The target is a bacterial GIY-YIG domain-containing protein.

Target sequence: MSATTYWVYIVACRDGTYYTGVATDVARRLLEHNGTRGKPNKGARYTASRRPVSLVYAAPFPNRSDALKEEIRIKQMTRSQKLQLISKTAVEQHDPS

Starting minibinder: SKEIKRFQRKLKRKIKKAKKNIVKAKDLMEILFVMSRLIELMTEELEQLDSPEAKKEAKKYFKKFDKLNKEVKKLNKKYEKQQAKLNQ

Co-folded model of the target and the binder:
């Protein structure tokens, strides 16, 4: 019974392109996209050939429907629009390690 | 072998640093970016291994990442509960 948070996220691929997805466990999904487990590839075919991928945008939603609507909206964006969205989140290359 | 042991030491150090950064994180978003950075570094280190056999052996050590992700999920749920109480 706790409400489940749904995340809309964007990863930057090695070739400079972007992939948009929805997940409840983004960290686990990123691991799947990068294929860093010993199991068969559970990521998307798009990201599998463009590893590594890194998170550049994430936004939480209270339900799946709202997250899926936002995913569709982002997938219809131009590259320039996606770059504007990404820059607003203050995710830019901050590496605390 | 030495290659695998070197990978193991690097992975252990990076996970320890990620745990420290997660403790300092101000919100769930910062935690997600710490986890994404850790995954990226692990992927890069794995790609530097020279043989398929070494890569397969090294992947067995991702269990430490799974433990960290479970802890993060517990923190996220605790944070969500605290936010719900503040809204009462």
């Amino acid at each position: 019974m706790s409400a489940t948070t749904y995340w809309v996220y964007i990863v930057a691929c090695r070739d400079g392109t972007y992939y948009t997805g929805v997940a409840t466990d983004v960290a686990r999904r990123l691991l799947e996209h990068n294929g860093t487990r010993g199991k068969p590839n559970k990521g998307a075919r798009y990201t599998a050939s463009r590893r590594p991928v890194s998170l550049v945008y994430a936004a939480p939603f209270p339900n799946r429907s709202d997250a899926l609507k936002e995913e569709i909206r982002i997938k219809q964006m131009t590259r320039s629009q996606k770059l504007q969205l990404i820059s607003k989140t203050a995710v830019e290359q901050h590496d605390p390690s | 072998s030495k290659e695998i042991k070197r990978f193991q030491r690097k992975l252990k150090r990076k996970i320890k640093k990620a745990k420290k950064n997660i403790v300092k994180a101000k919100d769930l978003m910062e935690i997600l970016f710490v986890m994404s950075r850790l995954i990226e570094l692990m992927t890069e280190e794995l790609e530097q291994l020279d043989s398929p056999e070494a890569k397969k052996e090294a992947k067995k050590y991702f269990k430490k990442f799974d433990k960290l992700n479970k802890e993060v999920k517990k923190l996220n749920k605790k944070y969500e509960k605290q936010q719900a109480k503040l809204n009462q």

All structures and binding outcomes here are computer predictions rather than laboratory measurements.

## Mutant 1: S36F

In the binder's second helix, S36 rests against target L55 and hydrogen-bonds to its backbone. After S36F, how well is the binder predicted to bind?

Probably less well than before. The mutant has no reliable binding position, likely because phenylalanine cannot make serine's hydrogen bond and needs much more room. The starting design remains the baseline.

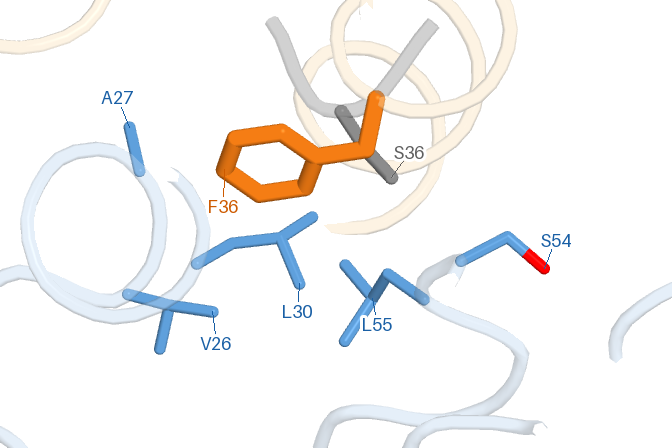
S36F beside target S54 and L55, with the old side chain in gray, the new one in orange and target residues in blue. Here and below, any dashes link polar atoms that lie close in one sampled model; some don't hold up in repeat predictions, and the text doesn't count them.

## Mutant 2: F62W

F62, in the binder's third helix, lies against target T36. Does the F62W mutant gain or lose predicted affinity?

It loses predicted affinity and is set aside. Its placement on the target is uncertain. Tryptophan keeps the aromatic character, but its double ring may be too large to fit beside this target loop.

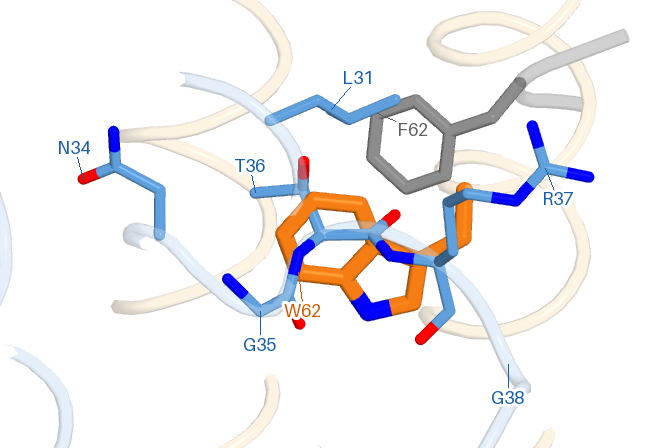
F62W laid onto the earlier design's pose, near target L31, T36 and R37.

## Mutant 3: E80Q

Binder E80, toward the end of the third helix, hydrogen-bonds to target T5. Is E80Q expected to raise binding?

It is, and this mutant becomes the baseline. Q80 only grazes target T5, so the contacts do not explain the gain. Glutamine has nearly the shape of glutamate, which suggests that removing the negative charge is what helps.

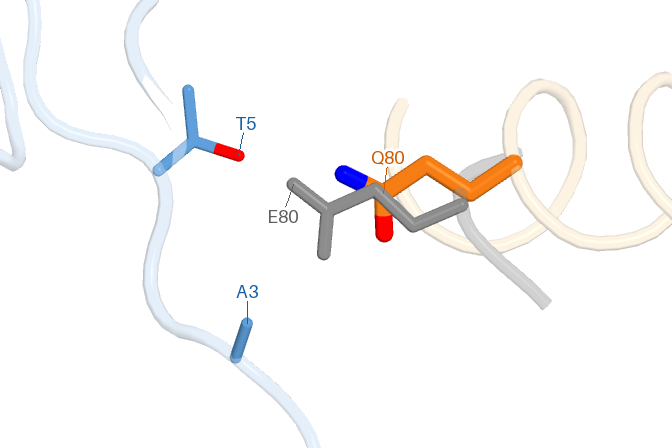
E80Q beside target A3 and T5.

## Mutant 4: D66K

Binder D66, in the third helix, forms a salt bridge with target R37. Does reversing its charge with D66K damage modelled binding?

It doesn't; predicted binding improves. K66 has no lasting partner on the target, while binder Y61 now meets target L31. That hydrophobic contact may offset the lost salt bridge, though the cause is unclear. The baseline now carries E80Q and D66K.

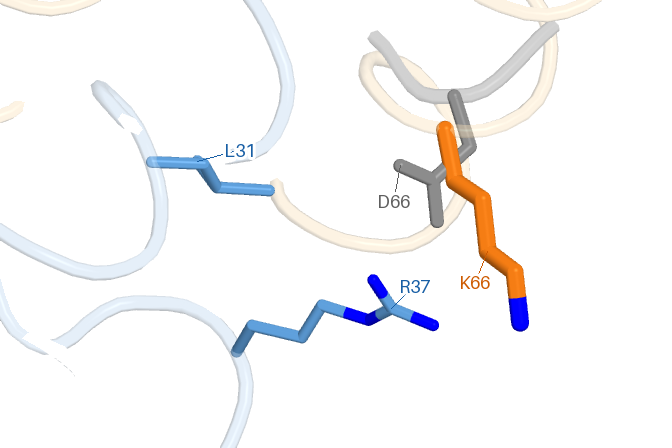
D66K with target L31 and R37.

## Mutant 5: M29Y, M35Y and E44Y

Along the binder's second helix, M29 touches target W7 and A58, M35 touches target A27, and E44 brushes target P52. Does turning all three into tyrosine leave affinity intact?

No, predicted affinity drops sharply, and the baseline stays. No dependable complex emerges. Rigid rings may fit poorly where flexible methionines could adapt, but the loss cannot be assigned to any one substitution.

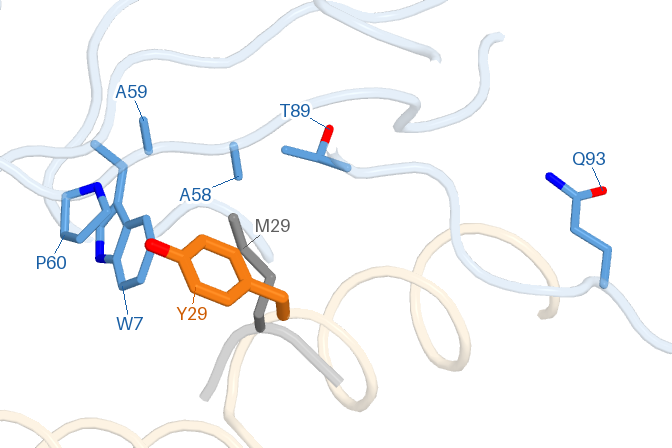
M29Y near target W7, A58 and P60.

## Mutant 6: T43I

Binder T43, in the second helix, sits against target P52. What is the predicted effect of T43I on binding?

Strongly negative, so threonine stays. The mutant cannot be placed with confidence. Both side chains branch close to the backbone, but isoleucine is larger and has no hydroxyl, suggesting that this site suits a small polar residue.

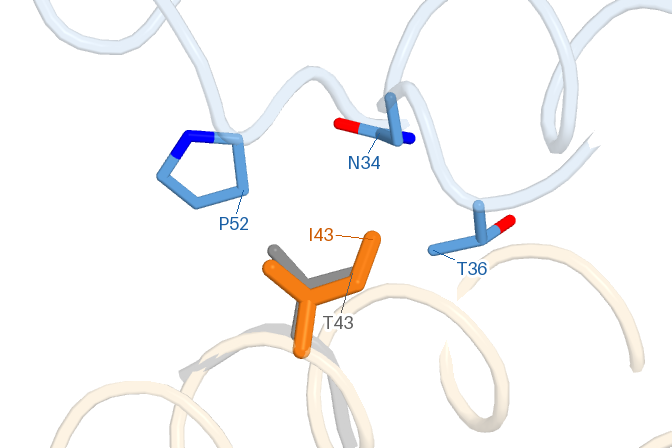
T43I among target N34, T36 and P52.

## Mutant 7: L32I, F33L and F62W

In the binder's second helix, L32 contacts target W7 and V26, and F33 contacts target L55, V56 and Q93. In the third, F62 meets target T36. After L32I, F33L and F62W, how well is the binder expected to bind?

Probably far less well than the baseline, which is retained. The bound arrangement is unresolved. F62W is already unfavorable alone and may contribute, but this mutant cannot separate the three effects.

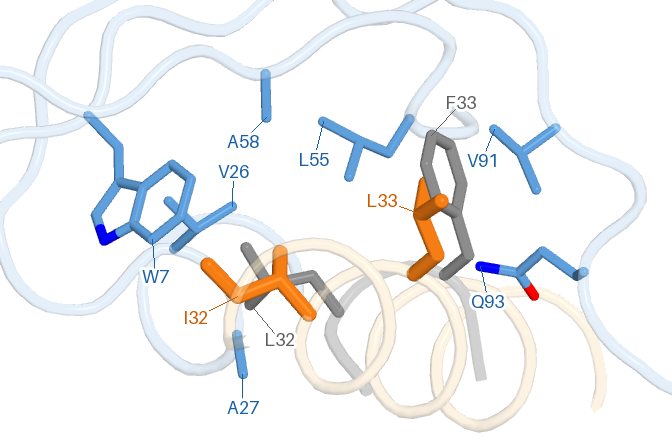
F33L and L32I near target W7, V26, L55 and Q93.

## Mutant 8: L32I

Now L32I is made alone, changing the binder leucine that lies against target W7 and V26. Does this mutant gain or lose affinity?

It loses a great deal of predicted affinity and is dropped. I32 still reaches both target residues, but other contacts disappear: binder M29 with target A58, binder F33 with target Q93, and binder Y61 with target L31. Moving the side chain's branch closer to the backbone probably disturbs how the helices sit, even though size and hydrophobicity hardly change.

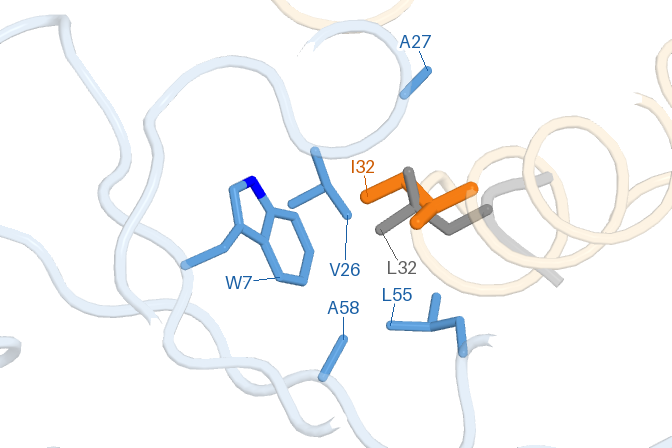
L32I beside target W7 and V26.

## Mutant 9: L32I, S36N and F62W

Binder L32 touches target W7 and V26, binder S36 hydrogen-bonds to the target's L55 backbone, and binder F62 touches target T36. Does combining L32I, S36N and F62W raise binding?

It doesn't; it greatly lowers predicted binding, and the baseline holds. There is no trustworthy structure to inspect. L32I and F62W each do harm alone and could account for the loss, leaving the effect of asparagine unknown.

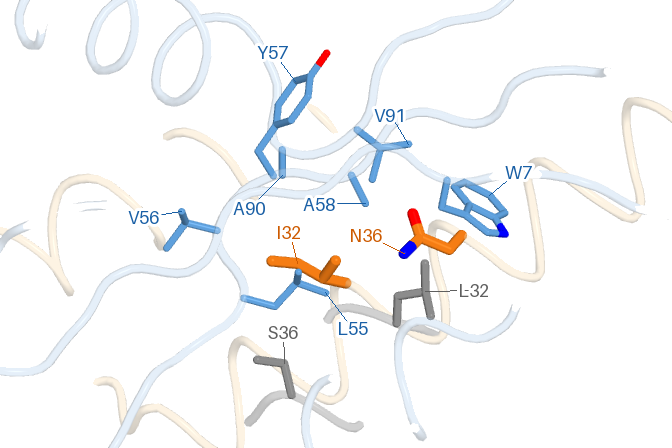
L32I and S36N near target W7, L55 and V56.

## Mutant 10: M35W, T43H and Q80L

In the baseline, binder M35 meets target A27, binder T43 meets target P52, and binder Q80 now hydrogen-bonds to target T5. Do M35W, T43H and Q80L together damage binding?

They do; computed binding suffers badly, and none is kept. W35 contacts target A27 and L30 and hydrogen-bonds to the A27 backbone. H43 lies against target R51 and P52, while L80 has no stable partner. The binder shifts, separating its Y61 from target L31 and its F65 from target A27. The larger rings may make their local contacts at the expense of the overall fit, though the lost hydrogen bond at position 80 could also matter.

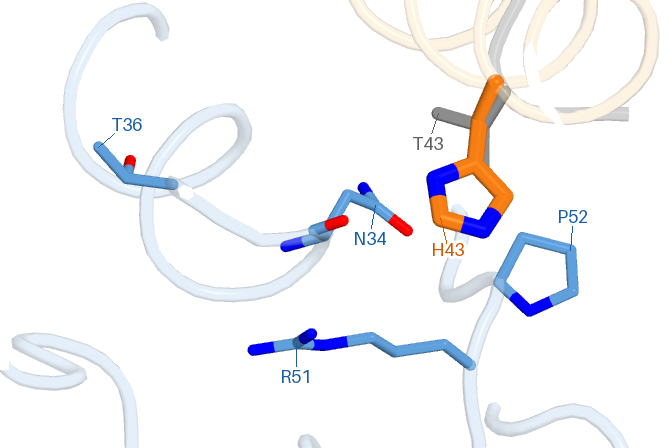
T43H near target T36, R51 and P52.

## Mutant 11: D27G

Binder D27 is in the second helix and makes no persistent contact with the target. Does D27G leave affinity intact?

Yes, predicted affinity is about the same, and the baseline keeps D27. G27 also stays off the target. Elsewhere, the binder's own R37 gains a salt bridge with target D95, and binder F33 loses target Q93. Glycine can weaken helices, but it seems tolerated here, perhaps because this position does little at the interface.

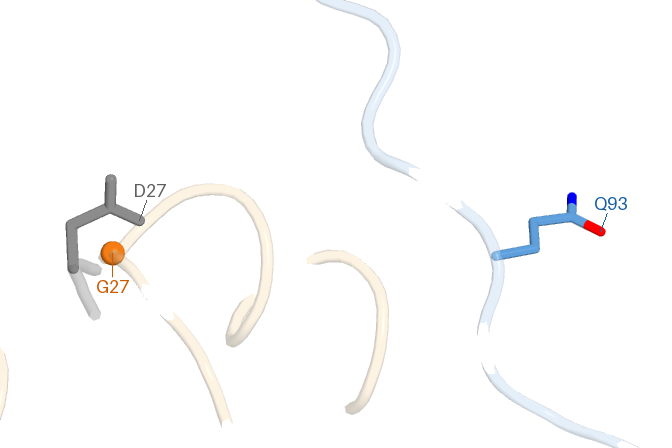
D27G with target Q93.

## Mutant 12: N69F

Binder N69, in the third helix, hydrogen-bonds to target D25. What is the expected effect of N69F on binding?

Strongly negative, so asparagine stays. The prediction settles on no clear binding position. Phenylalanine cannot supply the hydrogen bond, and a bulky nonpolar ring is probably a poor neighbor for the target's charged aspartate.

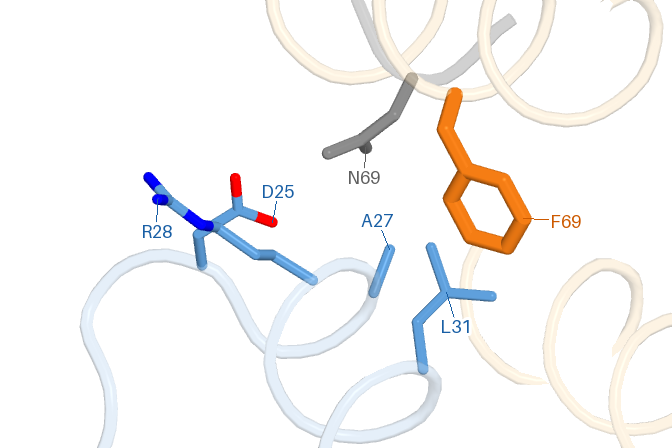
N69F near target D25, A27 and R28.

## Mutant 13: F62K, F65Y and Q80E

Along the binder's third helix, F62 touches target T36, F65 covers target A27 and L31, and Q80 hydrogen-bonds to target T5. After F62K, F65Y and Q80E, how well is the binder predicted to bind?

Probably much less well, so the baseline is unchanged. The complex is too uncertain to show contacts. Q80E undoes an earlier gain, while the other substitutions add charge or a hydroxyl to nonpolar contact positions. Any of these could contribute.

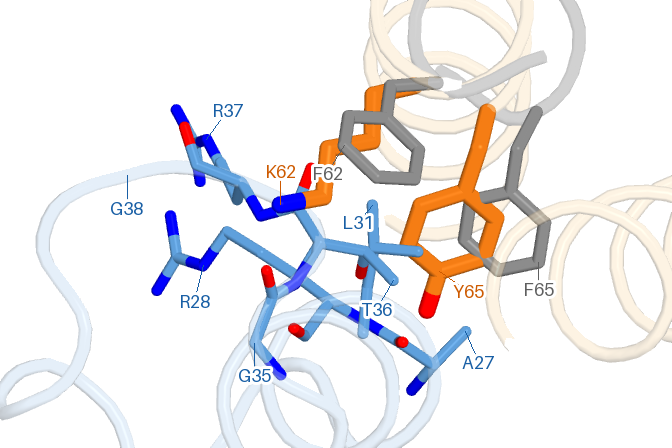
F62K and F65Y laid onto the earlier design's pose, near target A27, L31, T36 and R37.

## Mutant 14: N76A

Binder N76, in the third helix, has no consistent contact with the target. Does the N76A mutant gain or lose affinity?

It gains substantially in predicted affinity and becomes the baseline, with E80Q and D66K retained. The binder shifts, and the backbone of A76 hydrogen-bonds to target T5. Binder A25 and Y79 both reach target P60, and binder E40 hydrogen-bonds to target S54, although binder Y61 leaves target L31. Alanine is small and favors helices, so it may let this end of the binder settle closer to the target.

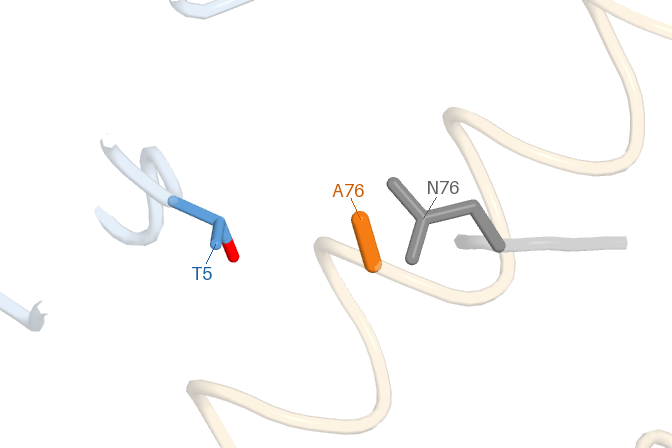
N76A beside target T5.

## Mutant 15: T43I

In the shifted baseline, binder T43 rests against target T36. Does T43I raise binding in this setting?

It doesn't; predicted binding again falls steeply, and threonine stays. I43 touches target N34 and T36, but binder A25 leaves target P60, and the hydrogen bonds from binder E40 and A76 to target S54 and T5 are lost. Binder K73 also approaches the similarly charged target R28. Losses in two backgrounds strengthen the inference that isoleucine is too bulky or too nonpolar here.

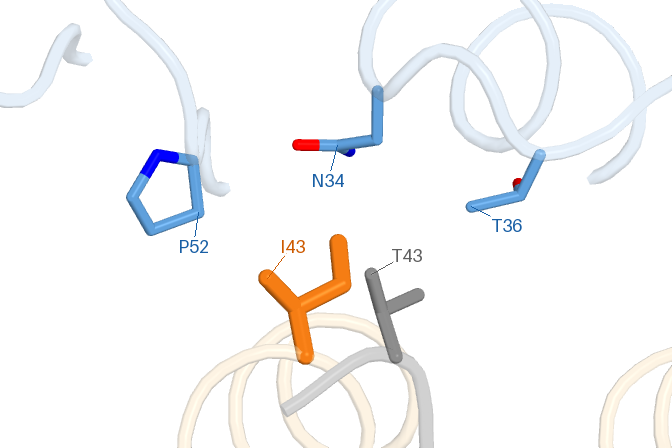
T43I with target N34, T36 and P52.

## Mutant 16: I39V

Binder I39, in the second helix, lies against L30, L31 and N34 on a target helix. Does I39V damage binding?

It doesn't; modelled binding is about the same, and the baseline keeps I39. V39 reaches the same target residues, and binder N69 gains a contact with target A27. Valine is one carbon smaller but has the same branching, which apparently preserves the fit.

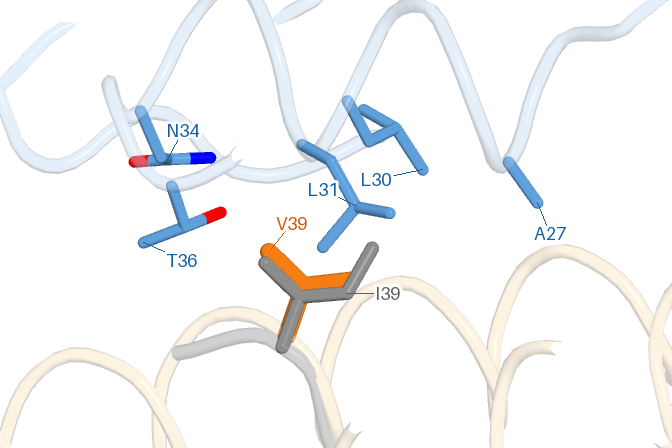
I39V beside target L30, L31 and N34.

## Mutant 17: F33I, Y61F and K66D

In the binder's second helix, F33 contacts target L55, V56, Y57, T89 and Q93. In the third, Y61 has no regular partner, and K66 sits near another positive charge, target R37. Do F33I, Y61F and K66D leave affinity unchanged?

No, predicted affinity increases, and all three enter the baseline. I33 touches only target L55, F61 remains without a partner, and D66 restores the salt bridge with target R37. Binder T43 now hydrogen-bonds to target T36 instead of simply resting on it. Binder F62 gains contact with target R37 and binder A76 nestles against target T5, while binder Q80 and K81 leave target A3.

Replacing repulsion with attraction is a plausible contributor, but no substitution is isolated. Since D66K helps in the earlier background, the preferred charge may depend on how the binder sits.

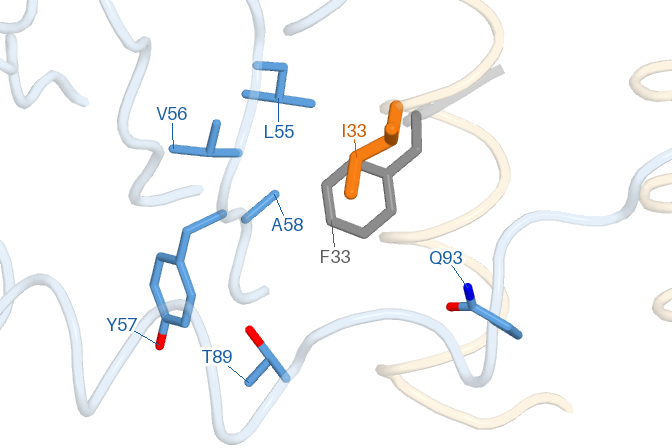
F33I near target L55, V56, Y57, T89 and Q93.

## The resulting design

Mutant 17 is the best design overall, with far better predicted binding than the start. It carries F33I, Y61F, N76A and E80Q, and position 66 is back to aspartate.

Final sequence: SKEIKRFQRKLKRKIKKAKKNIVKAKDLMEILIVMSRLIELMTEELEQLDSPEAKKEAKKFFKKFDKLNKEVKKLAKKYQKQQAKLNQ

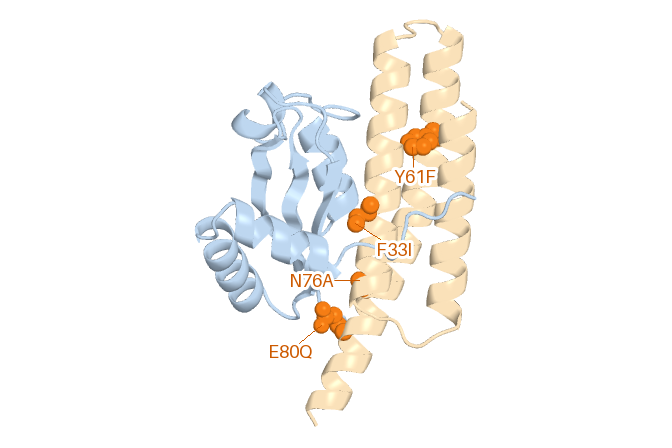
The whole final complex, with the target in pale blue, the binder in pale orange and side chains that differ from the start as orange spheres.

## What this target wants from a binder

The predictions favor a closely fitted hydrophobic face on the binder's second and third helices. Binder L28 and L32 meet target W7, and binder M29 and I33 lie along the target strand from L55 to A58. Binder M35, I39, F62 and F65 cover the target helix around A27 and L31. Shape matters: position 32 favors leucine over isoleucine and position 62 favors phenylalanine over tryptophan, whereas position 39 accepts isoleucine or valine.

Around that face, they favor compact polar side chains: binder S36 for the target's L55 backbone, binder T43 for target T36, and binder N69 for target D25. Binder E40 and K73 add polar links to target S54 and D25, respectively. Binder D66 pairs with target R37, although that salt bridge is not preferred in every background. Near target T5, the predictions favor a small alanine at binder position 76 and neutral glutamine at 80.

They argue against phenylalanine at binder positions 36 and 69, isoleucine at 32 and 43, and adding several large rings at once. A side chain can keep or add contacts of its own and still lower predicted affinity when contacts elsewhere are lost.